# Tuning a minibinder against a DUF11 domain-containing protein

The target is a DUF11 domain-containing protein, with this sequence: MRWMRGLAVWAAVLAAGAAAAPARAAGTAGEATEADLSYHGSAVMRGGRVDIGLTPSNHGPADVSDSTVRLRWSVPLAAGAQRLPAGCARTGRQEVVCRTGALAADGPGERIALRVWLRGRPTEVTMAVDTLWGGGAVDRNRSNDRQQVLVLDTGDAYFF

The starting minibinder is: MDLARAERIARRVARENGLDPYRPLVFMAEGDEDNALVVLSAEDEDGLSYTVAAFRIADYLDEE

Co-folded model of the target and the binder:
């Protein structure tokens, strides 16, 4: 309804039919870069161990030279040190962050594979993935860069 | 603050503490870039990393 009102205003003003096509990506031409990040992959849980593979992607239009992706679990990580790949670190009781490296426009980034141990041996956990830092991009589309997946203690892959 | 500046600060702090200035890893956060997290890691026998120390960039912004 609201977008229809905006279109009607534009159409009504220009009888000559040279209506402006305002459907351009906001922020791409401005002072800043705009990126459109997304995360897809899978998680497997068995016996409190979660193995995650995720691939960040950037739908552009701007390149991102680095960013920070955040993973959170509905159950705390086990006490003590987690052994994580280079580029990842535990930042809280239920949180890990990873640097994604470069995310060129219109392409996938490098796959991130990590393993965490949860406290106890939960039968299920919810994992959330989102962008902690978009590499300095402005006005990015946040709806594409949030994922949530329920992972059961089955050893099967759960996709997001 | 941007990642390059945060990394320069992290390298300076590592050097001043006798550590390899290129070993620290910096994590930026949207809307809180002055408070980036710096992590120092060690590797185990399998090549996996674990955190041995961490600090916030904000604690060192005025050290020149």
């Amino acid at each position: 309804m609201r977008w229809m009102r905006g279109l009607a205003v534009w159409a009504a003003v220009l009888a000559a039919g040279a209506a402006a096509a305002p459907a351009r990506a906001a922020g791409t031409a401005g002072e800043a870069t705009e990126a459109d990040l997304s995360y897809h992959g899978s998680a497997v849980m068995r016996g409190g161990r979660v193995d995650i593979g995720l691939t960040p992607s950037n739908h552009g239009p701007a390149d991102v030279s680095d960013s920070t992706v955040r993973l959170r679990w509905s159950v705390p990580l086990a006490a003590g040190a987690q052994r994580l790949p280079a580029g990842c670190a535990r930042t809280g009781r239920q949180e890990v962050v990873c640097r994604t490296g470069a995310l060129a426009a219109d392409g996938p980034g490098e796959r991130i594979a990590l393993r965490v141990w949860l406290r106890g041996r939960p039968t299920e956990v919810t994992m959330a993935v989102d962008t902690l830092w978009g590499g300095g991009a402005v006005d990015r589309n946040r709806s594409n860069d949030r994922q949530q997946v329920l992972v059961l203690d089955t050893g099967d892959a759960y996709f997001f | 603050m941007d990642l390059a500046r945060a990394e320069r600060i992290a390298r300076r702090v590592a050097r001043e503490n006798g550590l390899d200035p290129y070993r620290p890893l910096v994590f930026m956060a949207e809307g809180d870039e002055d408070n980036a997290l710096v992590v120092l890691s060690a590797e185990d026998e399998d090549g996996l990393s674990y955190t041995v120390a961490a600090f916030r960039i904000a604690d060192y912004l005025d050290e020149e």

Every structure and outcome below is a prediction from a structural model, plausible but untested by experiment.

## The first strand and the loop beside target W133

Would D20E, M28F and S41V be a step backward for this binder? Its loop residue M28 rests against target W133, while D20, in another loop, and S41, on the second strand, have no lasting contact with the target.

No, the prediction is a step forward, and this variant becomes the baseline. F28 still meets W133, but the binder shifts: its R23 gains a hydrogen bond to the backbone of target A86, and its E7 loses a salt bridge with target R99. No single mutation can take the credit.

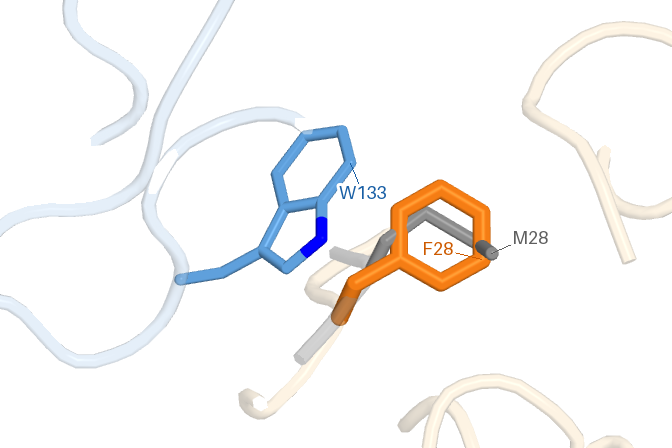
M28F beside target W133, with the old side chain in gray, the new one in orange and the target in blue. Only one of the repeated predictions is pictured each time, with dashes for its possible hydrogen bonds; a bond that most other predictions lack is treated as absent in the text.

Is the target predicted to be bound less tightly after F27K, S49D and A53I? Binder F27, on the first strand, lies against target C88, A89, V97, C98 and R99. On the third strand, S49 pairs its backbone with target L84, and A53 grazes target V9.

Yes, far less tightly, according to the model, which finds no reliable placement for the binder. A likely factor is replacing a well-packed ring with a positive charge near target R99.

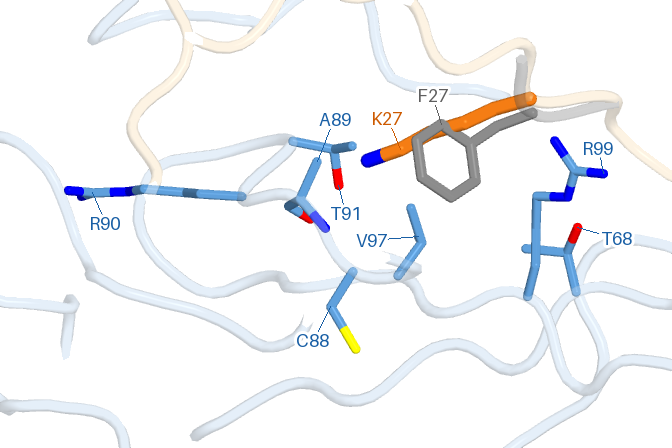
F27K laid onto the earlier pose, among target residues including C88, A89, V97 and R99.

Does the combination of F27L, E30Y and F55I reduce computed affinity? Binder F27 covers the patch around target V97. Loop residue E30 touches target W133 and hydrogen-bonds to the backbones of L132 and G134, while third-strand F55 touches target L7.

Yes, predicted affinity falls sharply, and the pose becomes uncertain. Leucine may be a poor substitute for a broad, flat ring, though either accompanying mutation could also be responsible.

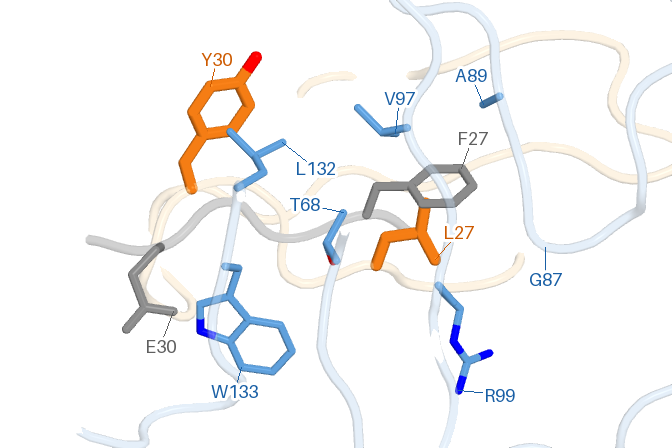
F27L and E30Y, with target residues including V97, R99, L132 and W133.

Do F28M and A54S leave predicted affinity intact? Binder F28 sits on target W133, and third-strand A54 only brushes target L7, A8 and L14.

Computed affinity actually increases, so both mutations join the baseline. The restored methionine keeps the W133 contact, and S54 has no stable partner. In the shifted pose, binder L3 reaches target D66 and W133, and binder E7 regains its salt bridge with target R99. Those helix contacts may explain the gain, and the first variant may have improved despite its phenylalanine.

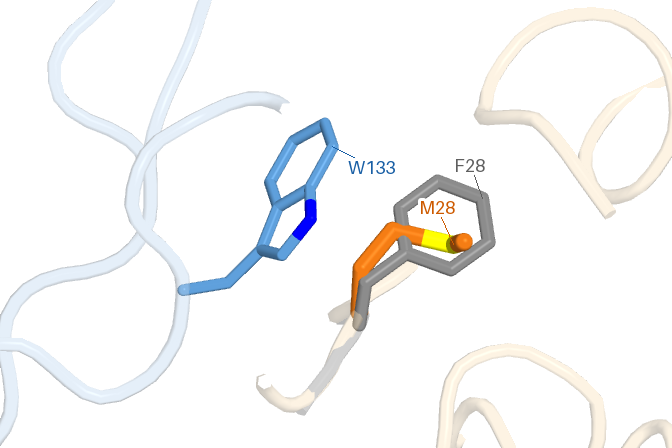
F28M next to target W133.

## The helix and strands around target R99 and R83

What's the binding verdict on E7L with L25P? E7, on the binder's helix, pairs with target R99, and first-strand L25 lies over target G87.

Strongly unfavorable: predicted binding is much weaker, with no trustworthy pose. Leucine cannot form a salt bridge, and proline tends to disrupt strands because it restricts the backbone and lacks an amide hydrogen. Either could be the cause.

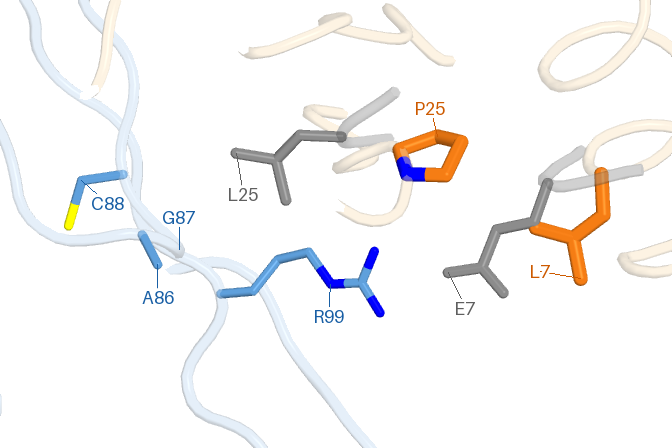
L25P and E7L laid onto the earlier pose, near target A86, G87, C88 and R99.

How do L3R and M28N affect recognition of the target? Binder L3 nestles against target D66, R99 and W133, and binder M28 shares that tryptophan.

Recognition is predicted to suffer. R3 forms a salt bridge with target D66 but brings its positive charge close to target R99, which loses its bridge to binder E7. N28 still touches W133 and adds a backbone hydrogen bond to target T68. Repulsion and the loss of greasy side chains plausibly outweigh these additions.

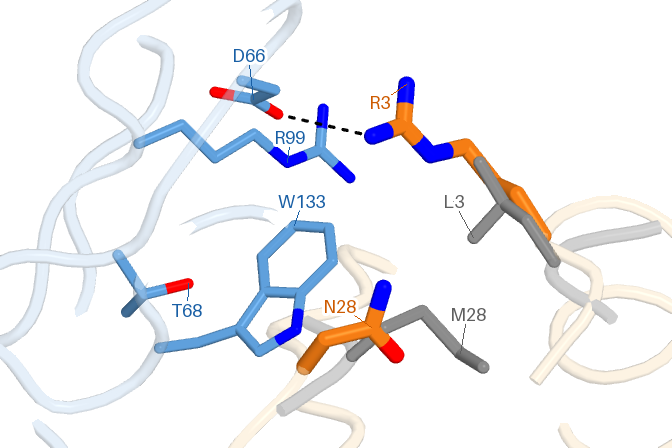
L3R and M28N, with target D66, T68, R99 and W133.

Would L3E and L48D set the binder back? Its L3 touches target D66, R99 and W133, while third-strand L48 leans on target R83 and L84.

Yes, modelled binding worsens greatly. Both acids find salt bridges, E3 with target R99 and D48 with target R83, but binder E7 loses its own. Charged groups are costly to pull out of water, and these pairs probably fail to repay the lost leucine packing.

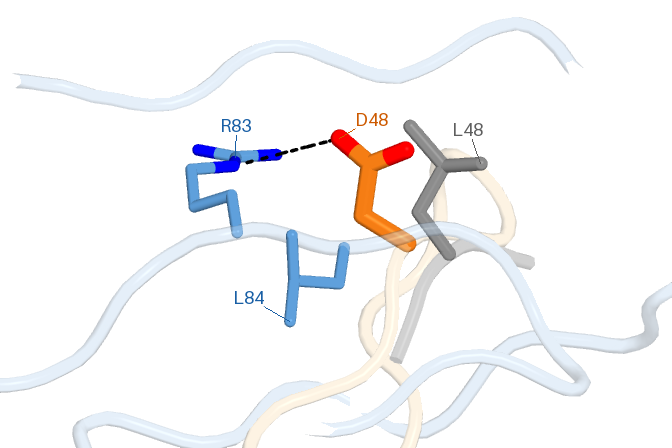
L48D beside target R83 and L84.

Is the binder predicted to hold on less tightly after P24I and S49D? Its first-strand P24 has no persistent target contact, and its S49 shares a backbone hydrogen bond with target L84.

Yes, the expected grip is weaker. I24 also lacks a steady partner, and as the pose shifts, D49 pairs with the backbone of target Q82 instead. That exchange does not clearly explain the loss.

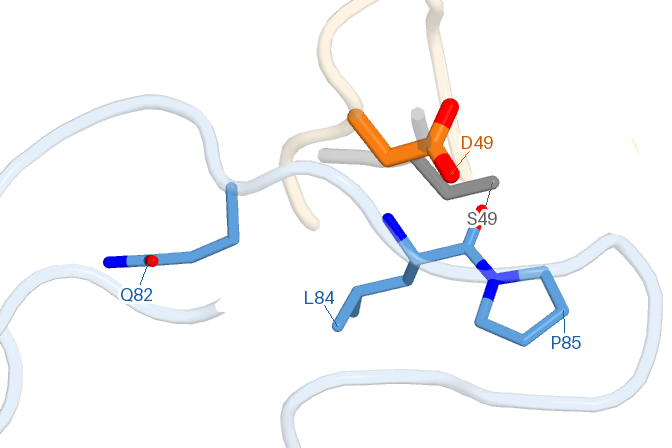
S49D with target Q82, L84 and P85.

Do F27Y and M28P lower the modelled affinity for the target? Binder F27 spans target C88, A89, V97, C98 and R99, and neighboring M28 contacts target W133.

Yes, they lower predicted affinity considerably. Y27 keeps much of the patch and hydrogen-bonds to the backbone of target G87, and P28 still meets W133. However, binder L3 comes away from target D66, R99 and W133. The added hydroxyl or the stiffer loop may reposition the binder at the helix's expense.

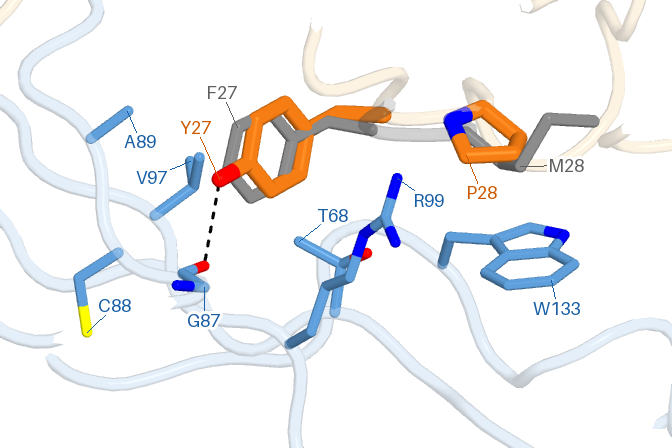
F27Y and M28P, with target residues including G87, A89, V97, R99 and W133.

Does predicted affinity survive M28W and L48Y intact? In the baseline, M28 touches target W133, and L48 touches target R83 and L84.

No, computed affinity drops. Both aromatics keep those partners, and Y48 adds target P85, yet binder L3 again loses its packing. Perhaps the larger side chains fit only in a pose that suits the helix less well.

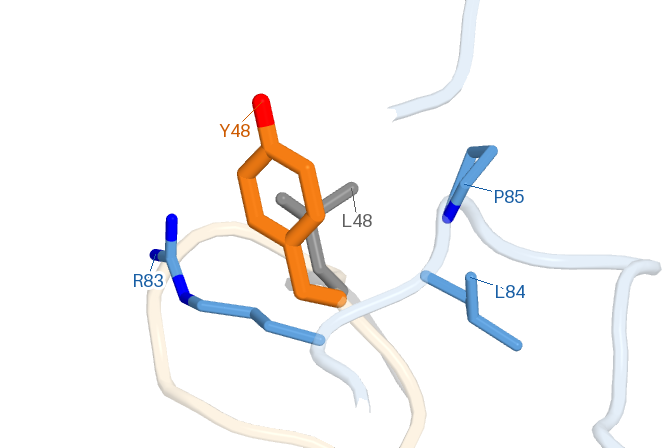
L48Y alongside target R83, L84 and P85.

What's the verdict on L3E paired with Y50V? Binder L3 lies among target D66, R99 and W133, and third-strand Y50 rests on target A81 and R83.

Unfavorable: weaker binding is predicted. V50 retains both partners, while E3 once more pairs with target R99 and binder E7 loses that bridge. Glutamate at position 3 appears to give up packing merely to relocate an existing salt bridge.

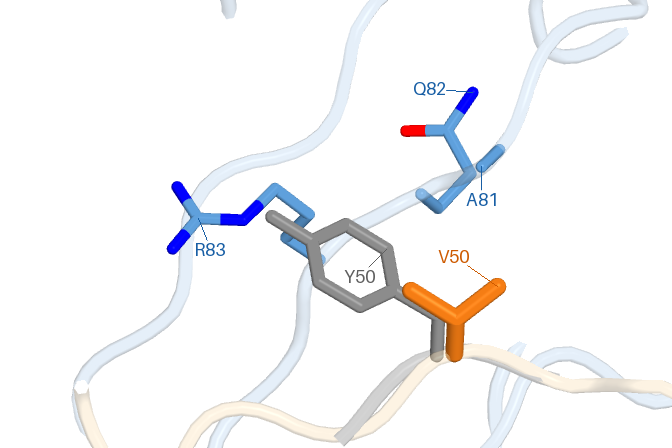
Y50V near target A81, Q82 and R83.

## The strands and loops, from target A86 to W133

What happens to recognition with L25K, F27L and V39I? Binder L25 covers target G87, binder F27 occupies the patch around target V97, and second-strand V39 touches target A89.

Predicted recognition suffers badly, and the model cannot settle on a pose. Every variant so far without an aromatic ring at position 27 shares this result, which suggests the ring matters, although it is never changed alone.

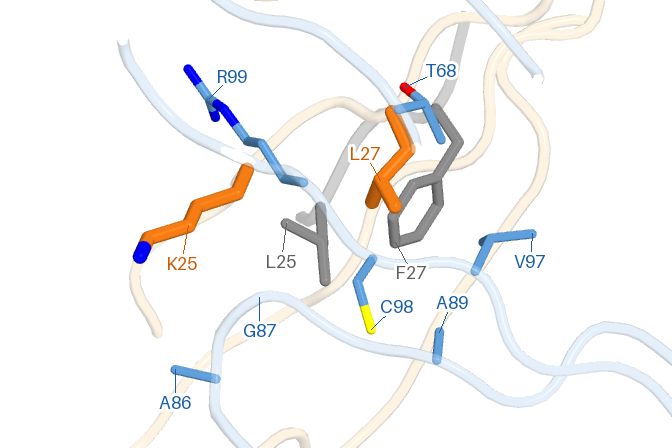
F27L and L25K, with target residues including G87, A89, V97 and R99.

Would L19Y and P24I be a step backward? Neither L19, in a binder loop, nor P24, on the first strand, has a steady contact with the target.

No, they are a predicted step forward, and both enter the baseline. The new side chains make no lasting contacts either, but the pose shifts. Binder R23 and L25 settle onto target A86, and L25 also reaches target C88, while binder D44 loses its salt bridge with target R83. The benefit seems indirect, perhaps arising from how the first strand is presented.

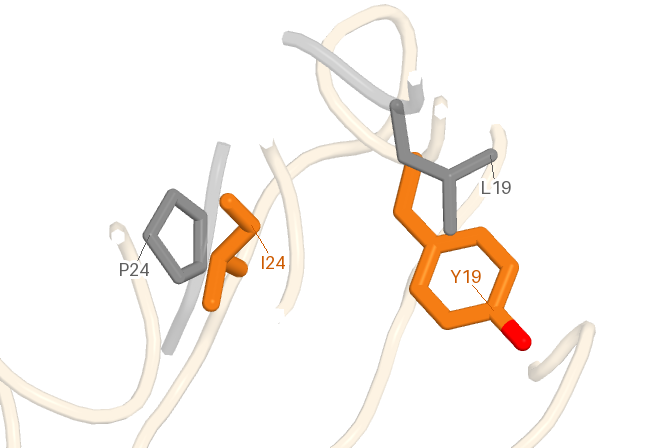
L19Y and P24I, with no target residue close enough to be drawn.

Is the target expected to be held more loosely after E33D, L48Y and Y50F? Binder loop residue E33 touches and hydrogen-bonds to target W133. L48 now contacts target A81, R83 and W117, and Y50 also meets A81.

Yes, much more loosely in the model. The shorter D33 loses W133, Y48 keeps only R83, and F50 stays on A81. Reduced reach at position 33 and a poorer fit at 48 are both reasonable explanations.

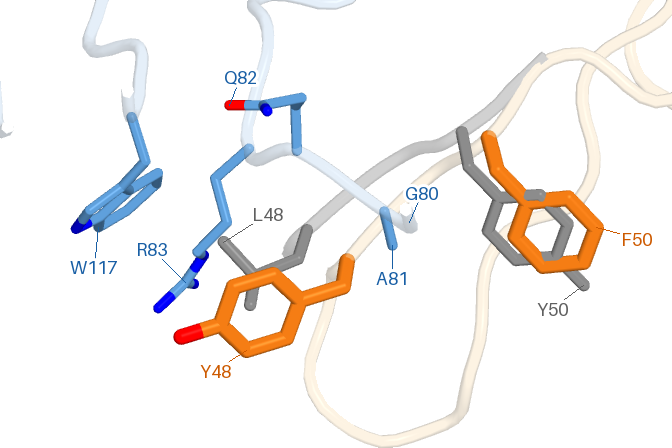
L48Y and Y50F, with target residues including A81, R83 and W117.

Do L25R and E30D reduce the binder's computed affinity? Its L25 lies across target A86, G87 and C88, and its E30 hydrogen-bonds to the backbones of target L132 and G134.

Yes, the predicted reduction is large. D30 preserves both bonds, touches target W133 and adds a salt bridge with target R142. R25, though, exchanges the leucine's packing for a hydrogen bond to the backbone of target A86, making it the likelier source of trouble.

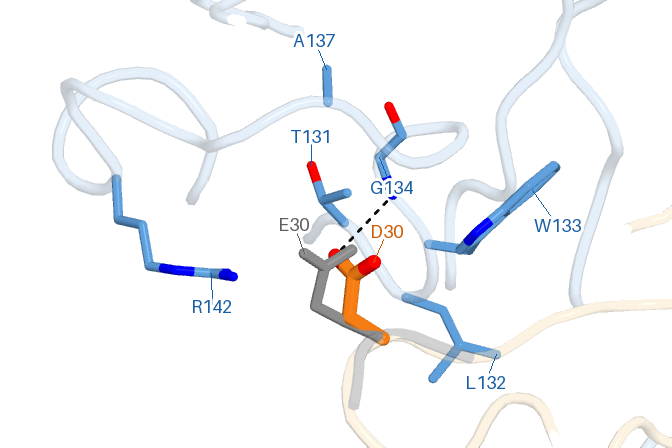
E30D among target residues including L132, W133, G134 and R142.

Does E30D with T51A leave predicted affinity intact? Binder E30 holds the target backbone at L132 and G134, and third-strand T51 hydrogen-bonds to the backbone of target R90.

Yes, computed affinity is about the same, and the baseline stays as it is. D30 keeps its hydrogen bonds and forms salt bridges with target R140 and R142, while A51 loses R90. Gains and losses may cancel here, but aspartate looks tolerable, which further implicates L25R in the previous variant.

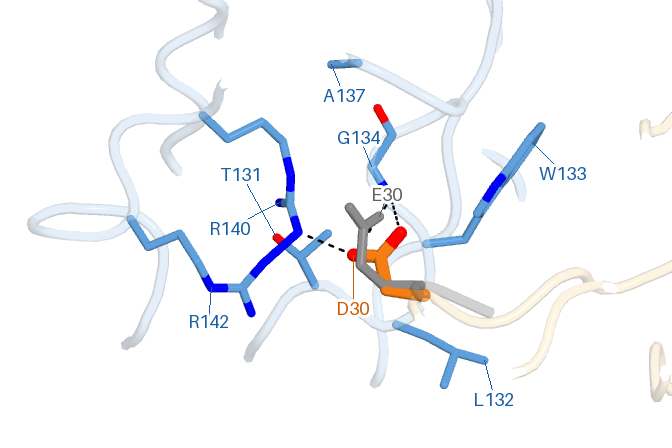
E30D with target residues including L132, G134, R140 and R142.

## The helix and strands near target D66 and T91

What's the binding verdict on L3V and L37I? Binder L3 contacts target D66, R99 and W133, and second-strand L37 sits against target T91.

Very unfavorable: the model expects far weaker binding. V3 reaches only W133, I37 just skims target T91 and L132, and binder E7 loses its salt bridge. Both replacements remain hydrophobic but branch closer to the backbone, so reach and shape probably matter too.

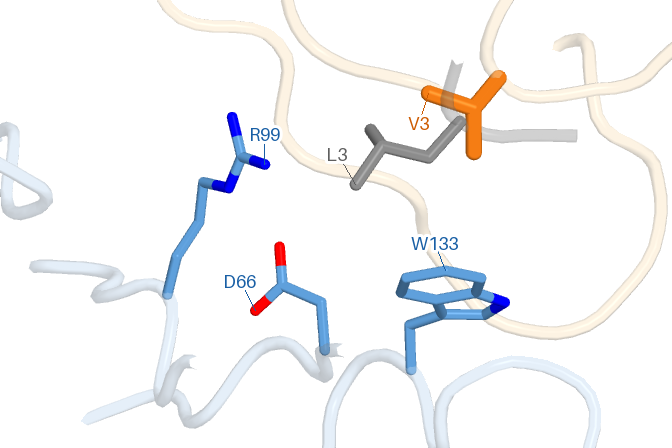
L3V with target D66, R99 and W133.

How well does the binder recognize its target with L25F and F27Y? Its L25 covers target A86, G87 and C88, while its F27 touches target T68, A89, V97, C98 and R99.

Less well, by prediction. F25 spreads onto target A89, V97 and R99, and Y27 moves toward target T91 and L132. Binder L37 loses T91, and binder L3 loses target W133. The two rings may be competing for the same patch.

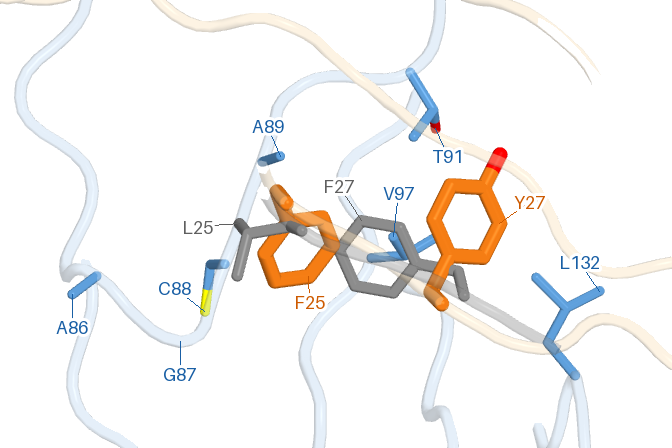
F27Y and L25F, with target residues including G87, A89, T91, V97 and L132.

## The whole interface

The best design carries L19Y, D20E, P24I, S41V and A54S. It has a confidently modelled interface and is predicted to bind far better than the starting binder.

Its sequence is: MDLARAERIARRVARENGYEPYRILVFMAEGDEDNALVVLVAEDEDGLSYTVASFRIADYLDEE

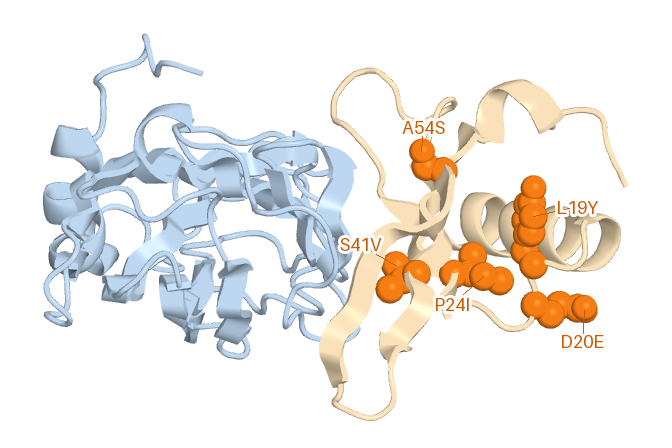
The final complex, with the target in pale blue, the binder in pale orange and the side chains that differ from the start as orange spheres.

None of the retained mutations contacts the target steadily, so the gains seem to come from adjusting how existing contacts are presented. Because mutations always arrive in groups, the preferences of individual positions remain inferences.

The predictions favor a hydrophobic center on the binder: phenylalanine at 27 against target A89, V97 and R99, leucine at 25 over target A86 to C88, and leucine at 3 reaching target D66, R99 and W133. Around it, they favor keeping binder M28 and E33 beside target W133, E7 paired with target R99, L37 on target T91, and L48 against target R83 and W117. Binder positions 30 and 49 pair with the target's backbone, and either glutamate or aspartate seems acceptable at 30.

The predictions disfavor charges at binder positions 3, 25, 27 and 48, prolines at 25 and 28, and tyrosines at 27 and 48. Above all, they argue against trading a well-fitted hydrophobic side chain for a new salt bridge, even where a target arginine is within reach.